The target was small ribosomal subunit protein bS6 from a candidate division TA06 bacterium.

Target sequence: MREYEMIVIFRPALEEAGLEEEIEKVSGLIKNDGTVTEINRWGTKPLSYEIAKERNGIYVLFRFQSEPSVLPELRRELQLDEQVLRQRIVLSGASEQASAEEVPDTGDKGGDEKS

Starting minibinder: GRIWILEVQLGENFYVVRGRSRRELDRRAERVASRLNRKERREFMRAWFSANGYPNARFYWVEEPQ

A model of the two together, with the target as the first chain:
Amino acid sequence: MREYEMIVIFRPALEEAGLEEEIEKVSGLIKNDGTVTEINRWGTKPLSYEIAKERNGIYVLFRFQSEPSVLPELRRELQLDEQVLRQRIVLSGASEQASAEEVPDTGDKGGDEKS
Amino acid sequence: GRIWILEVQLGENFYVVRGRSRRELDRRAERVASRLNRKERREFMRAWFSANGYPNARFYWVEEPQ
């Protein structure tokens, strides 16, 4: 069981009731094999680049816990959803319960911060 | 070809993510985001996807001779 944060960007023309339906759909997909811990509606914002001829989108952040095997199905269902412009899932930070043993530092230089 | 660039200022830290495609940039940005604490990660993700609407971020590309 790992913790994730997912941003989902919906079509800007989606009205409030439709947005709530989409949020319930995404939450339901996660709840099949996980737990939604937080949902934050960030509102309508410009996209960094045009997607499907849209220049804006409605941003919603989901925080959830699930097995990693949930992620491929979640991505697939969101790719099929015509109201979803973009989604990205990021492994969120280590659990607070990891105080007993620390995972070794990877030492990965792939980041763009000073190294 | 094109080099895609995301620049984000979070407090005192400045992050630059580059990729030869938007997909490559996104993969690298995911690694950066996963190493941030929750507050910084949410600000970074907001800037990443909405750079033009966020004053401390820029998203653009430059042409490189190849």
């Amino acid at each position: 069981m790992r913790e994730y944060e997912m941003i989902v960007i919906f079509r800007p023309a989606l009205e409030e009731a439709g947005l709530e339906e989409e949020i319930e759909k995404v939450s339901g997909l996660i709840k099949n094999d996980g737990t939604v811990t937080e949902i934050n509606r960030w509102g309508t914002k410009p996209l960094s680049y045009e997607i499907a001829k849209e220049r804006n989108g409605i941003y919603v952040l989901f925080r959830f816990q699930s097995e990693p095997s949930v992620l491929p199905e979640l991505r697939r269902e969101l790719q099929l959803d015509e109201q979803v412009l973009r989604q990205r899932i990021v492994l969120s930070g280590a659990s607070e319960q990891a105080s007993a043993e620390e995972v070794p530092d990877t030492g990965d230089k792939g980041g763009d911060e000073k190294s | 070809g094109r080099i895609w660039i995301l620049e984000v200022q979070l407090g005192e830290n400045f992050y630059v993510v580059r990729g030869r495609s938007r997909r490559e940039l996104d993969r690298r940005a995911e690694r950066v985001a996963s190493r941030l604490n929750r507050k910084e990660r949410r600000e970074f993700m907001r800037a990443w996807f909405s750079a033009n609407g966020y004053p401390n971020a820029r998203f653009y590309w430059v042409e490189e001779p190849q």

All structures and changes in binding described here were computed, and none was measured.

## Mutant 1: positions 13 and 52

The binder received aspartate in place of Asn13 and histidine in place of Asn52. Asn13, on the second strand, had no lasting target contact, while Asn52, in a loop, grazed the target's Leu47 and Ser48. Predicted binding was essentially unchanged, and the starting design remained the current lead. His52 hydrogen-bonded to the Ser48 backbone in a shifted pose, to no apparent benefit, and Asp13 stayed out of the interface.

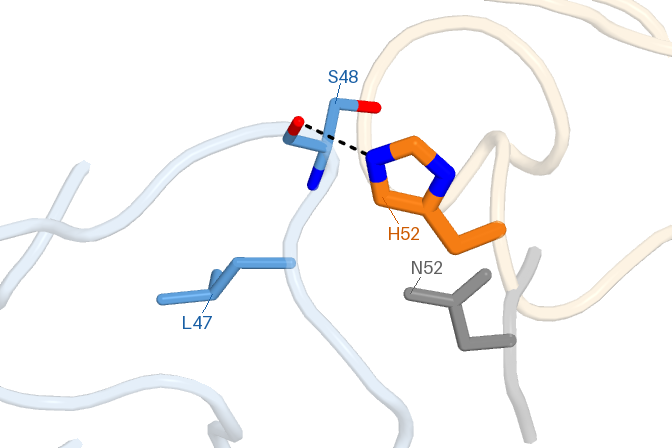
Histidine in place of Asn52 near the target's Leu47 and Ser48, with the old side chain gray, the new one orange and target residues blue. Here and below, any dashes link polar atoms that lie close in one sampled model; some don't hold up in repeat predictions, and the text doesn't count them.

## Mutant 2: position 50

Tryptophan went in place of Ser50, a binder loop residue that hydrogen-bonded to the target's Pro46 and Ser48 and rested against its Tyr59. The mutant came out behind in the prediction. No reliable bound arrangement emerged, perhaps because a bulky indole could not fit where the small serine had nestled.

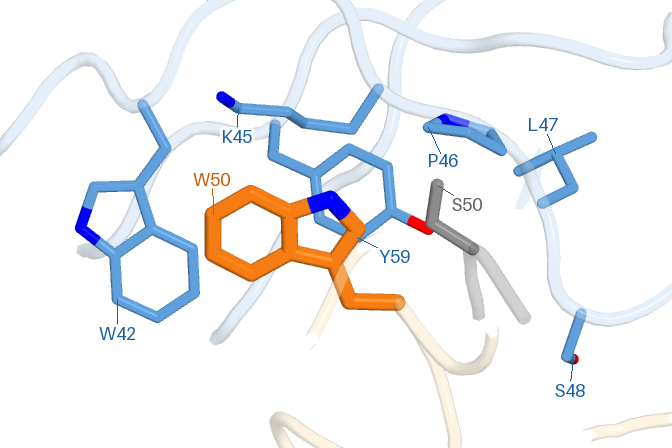
Tryptophan in place of Ser50, with the target's Pro46, Ser48 and Tyr59.

## Mutant 3: position 42

On the binder's second helix, histidine was put in place of Arg42. The arginine had formed salt bridges with the target's Glu5 and Glu38 and touched Trp42 and Leu61, but also lay near the positive Arg63.

Predicted binding was much stronger, and this became the current lead. The pose moved, and His42 hydrogen-bonded to Glu5 while keeping the Trp42 and Leu61 contacts. A compact, mostly neutral ring probably suited this patch of mixed charge, engaging the glutamate without repelling Arg63.

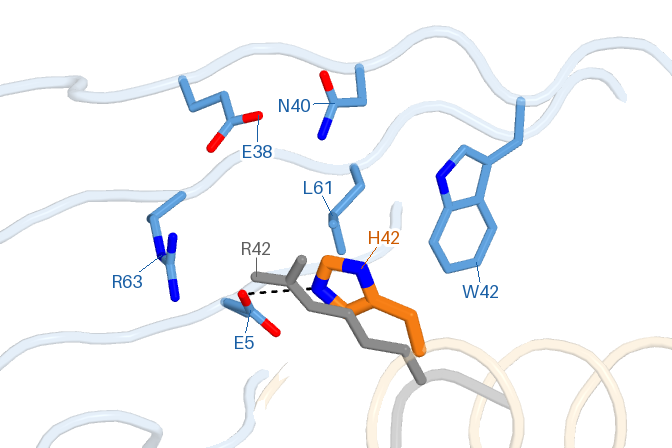
Histidine in place of Arg42, among the target's Glu5, Glu38, Trp42, Leu61 and Arg63.

## Mutant 4: position 24

This mutant had isoleucine in place of Glu24, a residue of the binder's first helix with no persistent target contact. The prediction hardly moved, so the current lead stood. Ile24 found no partner either, which probably explained the indifference.

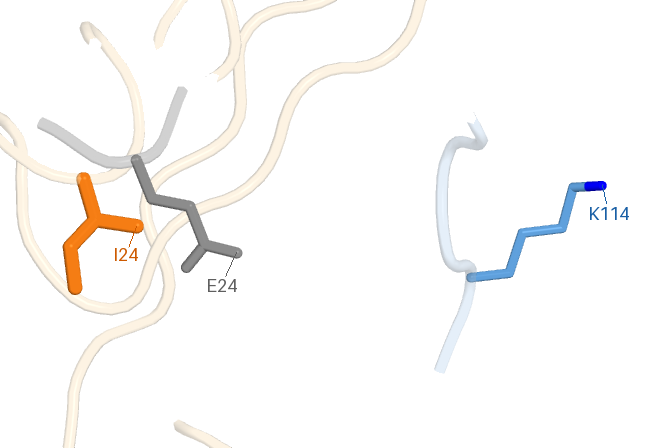
Isoleucine in place of Glu24, with the target's Lys114.

## Mutant 5: positions 42 and 49

Arginine returned in place of His42, with methionine in place of Phe49 on the same binder helix. His42 had touched the target's Glu5, Trp42 and Leu61. Phe49 had sat among its Ile7, Ile9, Tyr59, Arg86 and Arg88, making backbone hydrogen bonds to Ser48 and Tyr59.

The mutant finished level with the current lead in the prediction and was not adopted. Arg42 regained its salt bridges and its awkward neighbor Arg63, while Met49 kept the phenylalanine's contacts. Since only Met49 distinguished this mutant from the starting design, the flexible side chain apparently fitted well enough to offset losing histidine.

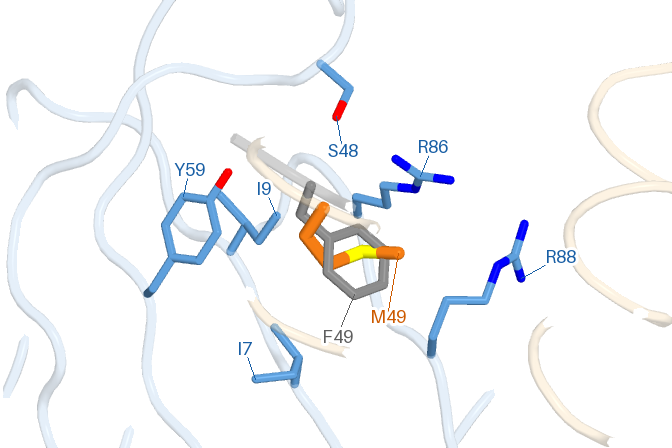
Methionine in place of Phe49, surrounded by the target's Ile7, Ile9, Tyr59, Arg86 and Arg88.

## Mutant 6: positions 30 and 46

The binder took glutamine in place of Glu30 and lysine in place of Arg46. Glu30, on the first helix, had paired with the target's Arg88. Arg46, on the second, had leaned on the target's Trp42 near the like-charged Lys45.

Predicted binding was weaker. Gln30 only brushed Arg88 and nearby residues, while Lys46 still met Trp42. The lost salt bridge was a plausible cause, though the substitutions were not tested separately.

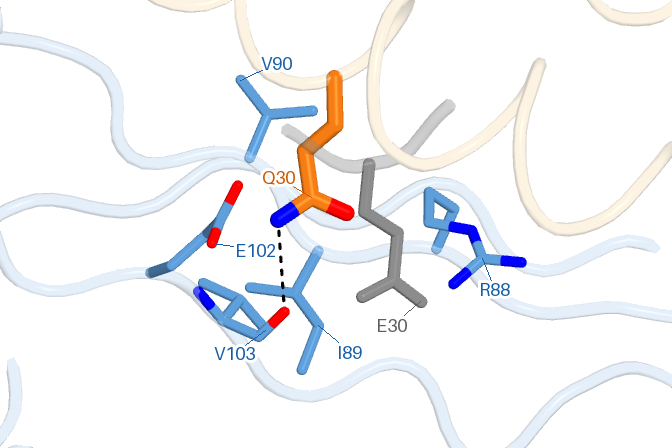
Glutamine in place of Glu30, near the target's Arg88, Ile89 and Val90.

## Mutant 7: positions 42 and 51

Methionine in place of His42 was combined with histidine in place of Ala51. The binder's His42 had hydrogen-bonded to the target's Glu5, and Ala51, in the loop after the second helix, had bonded through its backbone to the target's Ser48.

This pair fell far behind in the prediction, with no dependable pose. Methionine could not have replaced the bond to Glu5, and histidine may have crowded the loop, so either could have been responsible.

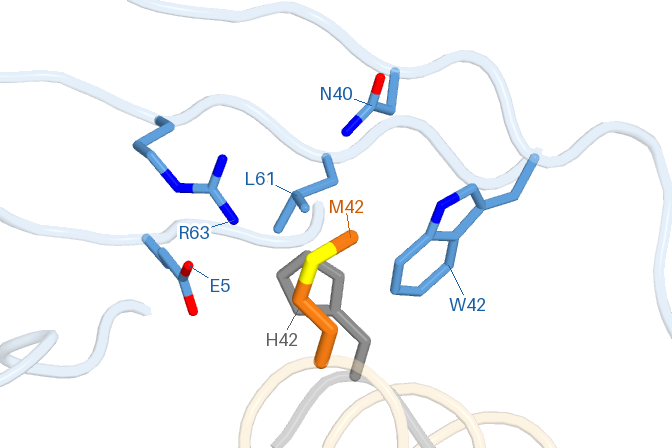
Methionine in place of His42, with the target's Glu5, Trp42, Leu61 and Arg63.

## Mutant 8: positions 26 and 30

The binder's first helix received asparagine in place of Asp26 and alanine in place of Glu30. Asp26 had formed salt bridges with the target's Arg86 and Arg88, and Glu30 with Arg88. Predicted binding was much weaker, and the complex could not be modelled with confidence. Removing both negative charges probably left those arginines without the partners that anchored this helix.

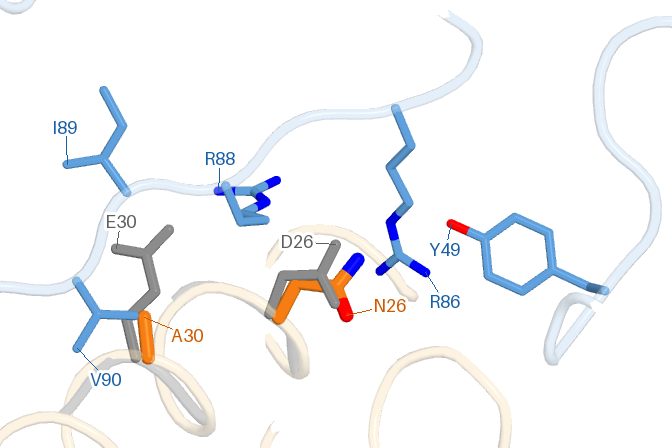
Asparagine in place of Asp26 and alanine in place of Glu30, laid onto the earlier pose near the target's Arg86 and Arg88.

## Mutant 9: positions 14 and 46

Here the binder carried tyrosine in place of Phe14 and glutamine in place of Arg46. Phe14, on the second strand, had no regular target contact. Arg46 had lain against the target's Trp42, close to Lys45.

The mutant came out ahead in the prediction, and both substitutions passed into the current lead. Gln46 kept the Trp42 contact, and Tyr14 remained outside the interface. Removing a positive charge beside Lys45 may have helped, although a contribution from Tyr14 could not be excluded.

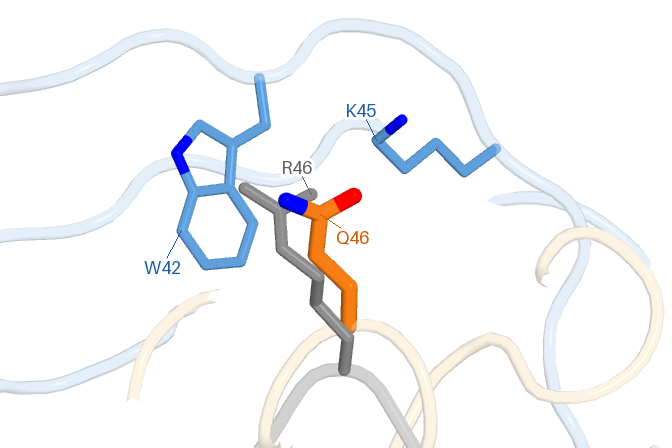
Glutamine in place of Arg46, beside the target's Trp42 and Lys45.

## Mutant 10: position 51

Aspartate was introduced in place of Ala51, the binder loop residue whose backbone bonded to the target's Ser48. The result was far weaker predicted binding and no trustworthy pose. Together with the histidine-containing mutant, this suggested that the closely apposed loops had little room for a larger, polar side chain.

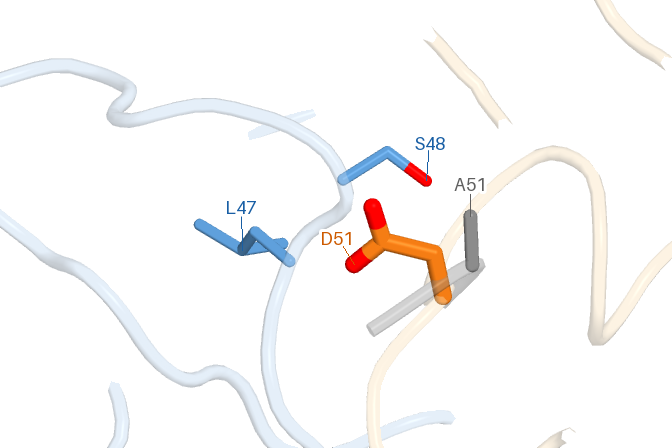
Aspartate in place of Ala51, overlaid on the earlier pose with the target's Leu47 and Ser48.

## Mutant 11: positions 22 and 27

Tyrosine went in place of Arg22 and glutamate in place of Arg27, both on the binder's first helix. Arg22 had contacted the target's Tyr49 and hydrogen-bonded to its Asp112 backbone, whereas Arg27 had no stable partner.

In the prediction, the mutant trailed by a wide margin. The pose changed, with Tyr22 still on Tyr49, Glu27 skimming Arg88, and the binder's Arg18 pairing with Asp112. These contacts did not clearly explain the drop.

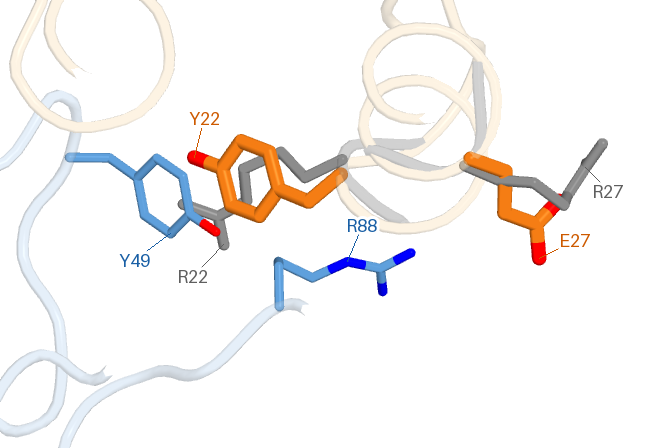
Tyrosine in place of Arg22 and glutamate in place of Arg27, with the old binder laid onto the new pose near the target's Tyr49 and Arg88.

## Mutant 12: position 49

The substitution was leucine in place of Phe49, which ended the binder's second helix and touched the target's Ile7, Ile9, Tyr59, Arg86 and Arg88. Predicted binding was stronger, and Leu49 joined the current lead.

Leucine kept the backbone hydrogen bonds and the packing with Ile7, Arg86 and Arg88, but no longer packed against Ile9 or Tyr59. The binder's Met45 traded Ile7 for Val90, and its Ser50 reached Lys45. As methionine had suggested, a nonaromatic hydrophobic side chain seemed to settle here more easily than a rigid ring.

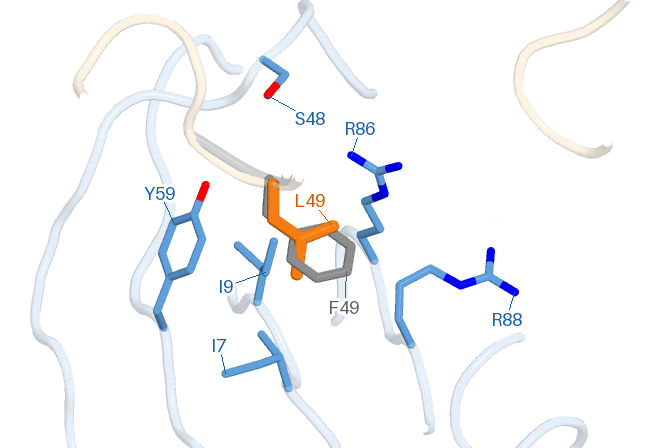
Leucine in place of Phe49 among the target's Ile7, Arg86 and Arg88, with the old binder superposed on the new pose.

## Mutant 13: positions 40 and 48

The binder's second helix took aspartate in place of Glu40 and phenylalanine in place of Trp48. Glu40 had no sustained target contact. Trp48 had rested on the target's Arg88 and bonded through its backbone to Ser48.

Binding was predicted to be much weaker. Phe48 touched Arg86 and Arg88 in a displaced pose, but binder positions 48, 50 and 51 lost their backbone bonds to Ser48. The smaller ring may have unseated this segment, or aspartate, a poor helix former, may have disturbed it.

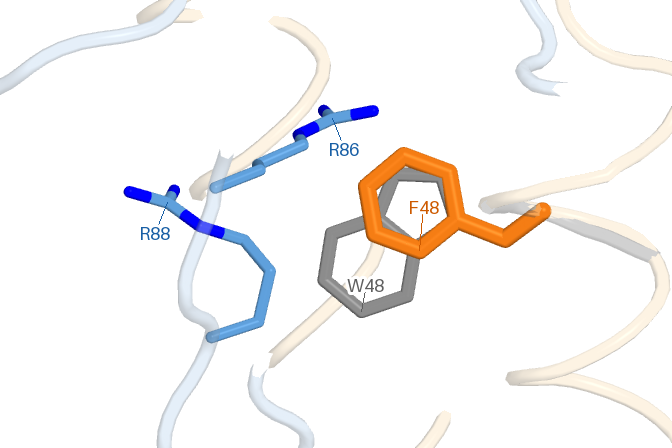
Phenylalanine in place of Trp48 beside the target's Arg86 and Arg88, with the old binder laid onto the new pose.

## Mutant 14: position 22

Tryptophan was tried in place of Arg22, which sat against the target's Tyr49 from the binder's first helix. It came out far behind in the prediction. Trp22 kept Tyr49 and reached Gly111 and Glu113, while the binder's Glu30 left Val90. The contacts gave no clear cause, but both aromatic replacements had now accompanied large losses, hinting that arginine's charge or flexibility mattered.

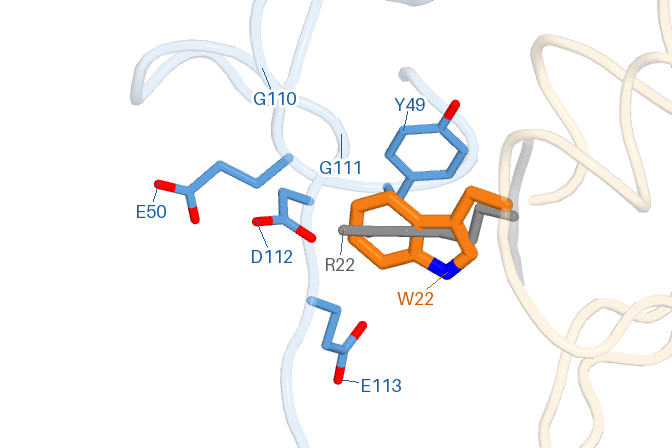
Tryptophan in place of Arg22 near the target's Tyr49, Gly111 and Glu113, with the old binder overlaid on the new pose.

## Mutant 15: position 46

This mutant carried leucine in place of Gln46, a binder residue lying on the target's Trp42. Predicted binding stayed about the same, and glutamine was retained. In an altered pose, Leu46 touched both Trp42 and Lys45, while the binder's Ser50 lost Lys45. The site apparently accepted polar and nonpolar neutral residues of this size alike.

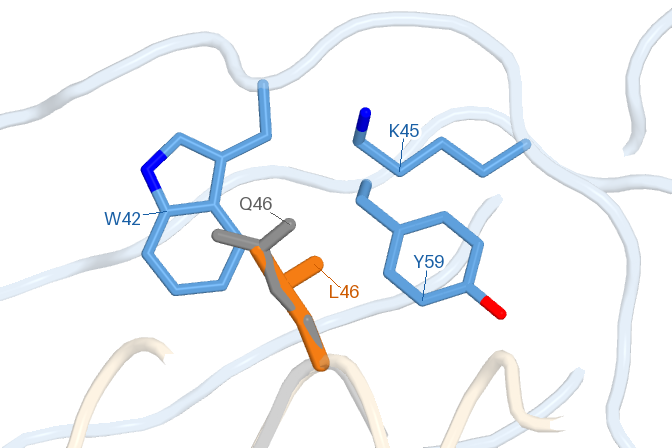
Leucine in place of Gln46 by the target's Trp42 and Lys45, with the old binder laid onto the new pose.

## Mutant 16: positions 30 and 42

Alanine in place of Glu30 accompanied arginine in place of His42. The binder's Glu30 had engaged the target's Arg88 and Val90, and His42 its Glu5, Trp42 and Leu61.

The prediction put this mutant behind the current lead. Ala30 only grazed Ile89 and Val90, and Arg42 touched Trp42 but sat near Arg63 without any salt bridge. Both substitutions plausibly worsened the charge match. A pose survived with Ala30 this time, hinting that Asp26 had mattered in the earlier loss of both acids.

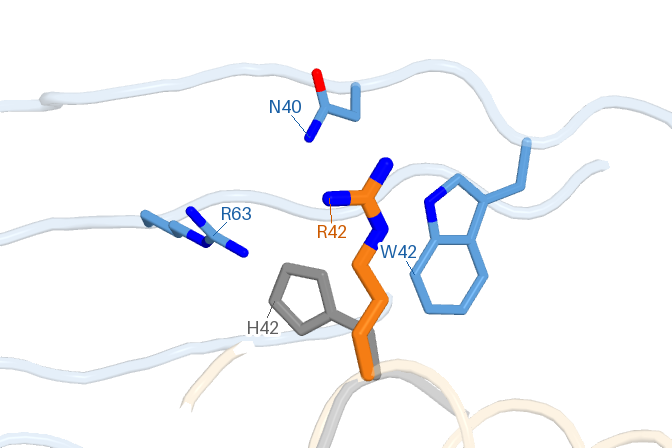
Arginine in place of His42 near the target's Trp42 and Arg63, with the old binder superposed on the new pose.

## Mutant 17: positions 42 and 46

The binder received alanine in place of His42 and phenylalanine in place of Gln46. Both old residues had touched the target's Trp42, and His42 had also met Glu5 and Leu61.

Weaker binding was predicted. The binder repositioned, with Ala42 making only glancing contact with Arg63 and Phe46 lying against Trp42 and Tyr59. The added aromatic packing perhaps failed to repay the loss of histidine, though Phe46 could itself have been unfavorable.

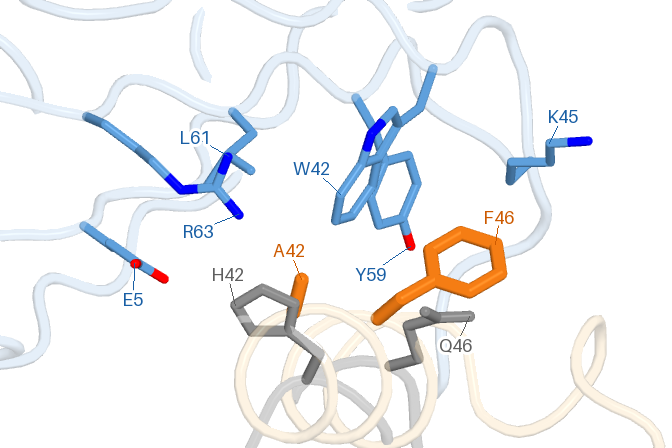
Alanine in place of His42 and phenylalanine in place of Gln46, with the target's Glu5, Trp42, Tyr59, Leu61 and Arg63.

## Mutant 18: position 36

Isoleucine went in place of Leu36, which lay in the loop between the binder's helices without lasting target contact. Predicted binding was far weaker. Ile36 made no steady contact either, so the interface offered no explanation. Its earlier branching may have disturbed the turn that positioned the helices.

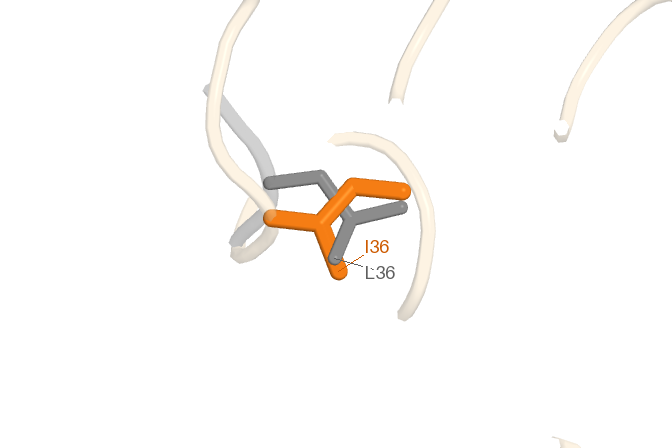
Isoleucine in place of Leu36, with the old binder laid onto the new pose and no target residue near enough to draw.

## The resulting design

The best design was mutant 12, carrying Tyr14, His42, Gln46 and Leu49. Its interface was modelled with confidence, and its predicted binding was much stronger than the starting design's.

Final sequence: GRIWILEVQLGENYYVVRGRSRRELDRRAERVASRLNRKERHEFMQAWLSANGYPNARFYWVEEPQ

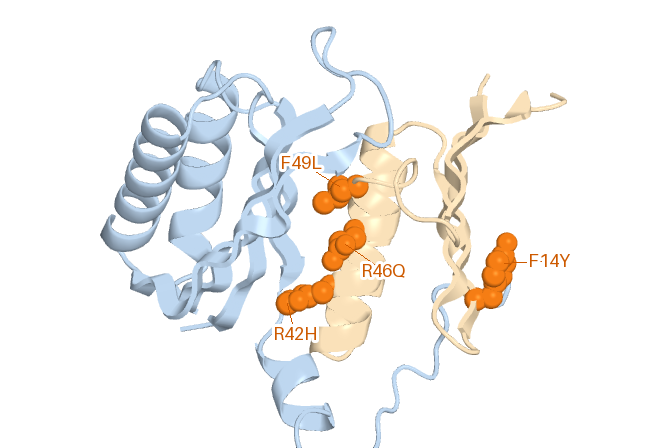
The whole final complex, with the target pale blue, the binder pale orange and side chains differing from the start as orange spheres.

## What the target wanted

The predictions favored acidic residues at binder positions 26 and 30, facing the target's Arg86 and Arg88. Along the second helix, they favored histidine at 42 against the target's Glu5, Trp42 and Leu61, a neutral, medium-sized residue at 46 near its Lys45, and leucine over phenylalanine at 49 beside its Ile7. The binder's Arg41 and Met45, never varied, added contacts with Glu5 and Val90 respectively.

Backbone hydrogen bonds from binder positions 48 to 51 to the target's Ser48 also appeared central, and the predictions favored keeping Trp48 and the small Ser50 and Ala51. They argued against enlarging those loop residues, neutralizing the acids, putting aromatics in place of Arg22, or exchanging Leu36 for isoleucine, even though that position lay outside the interface.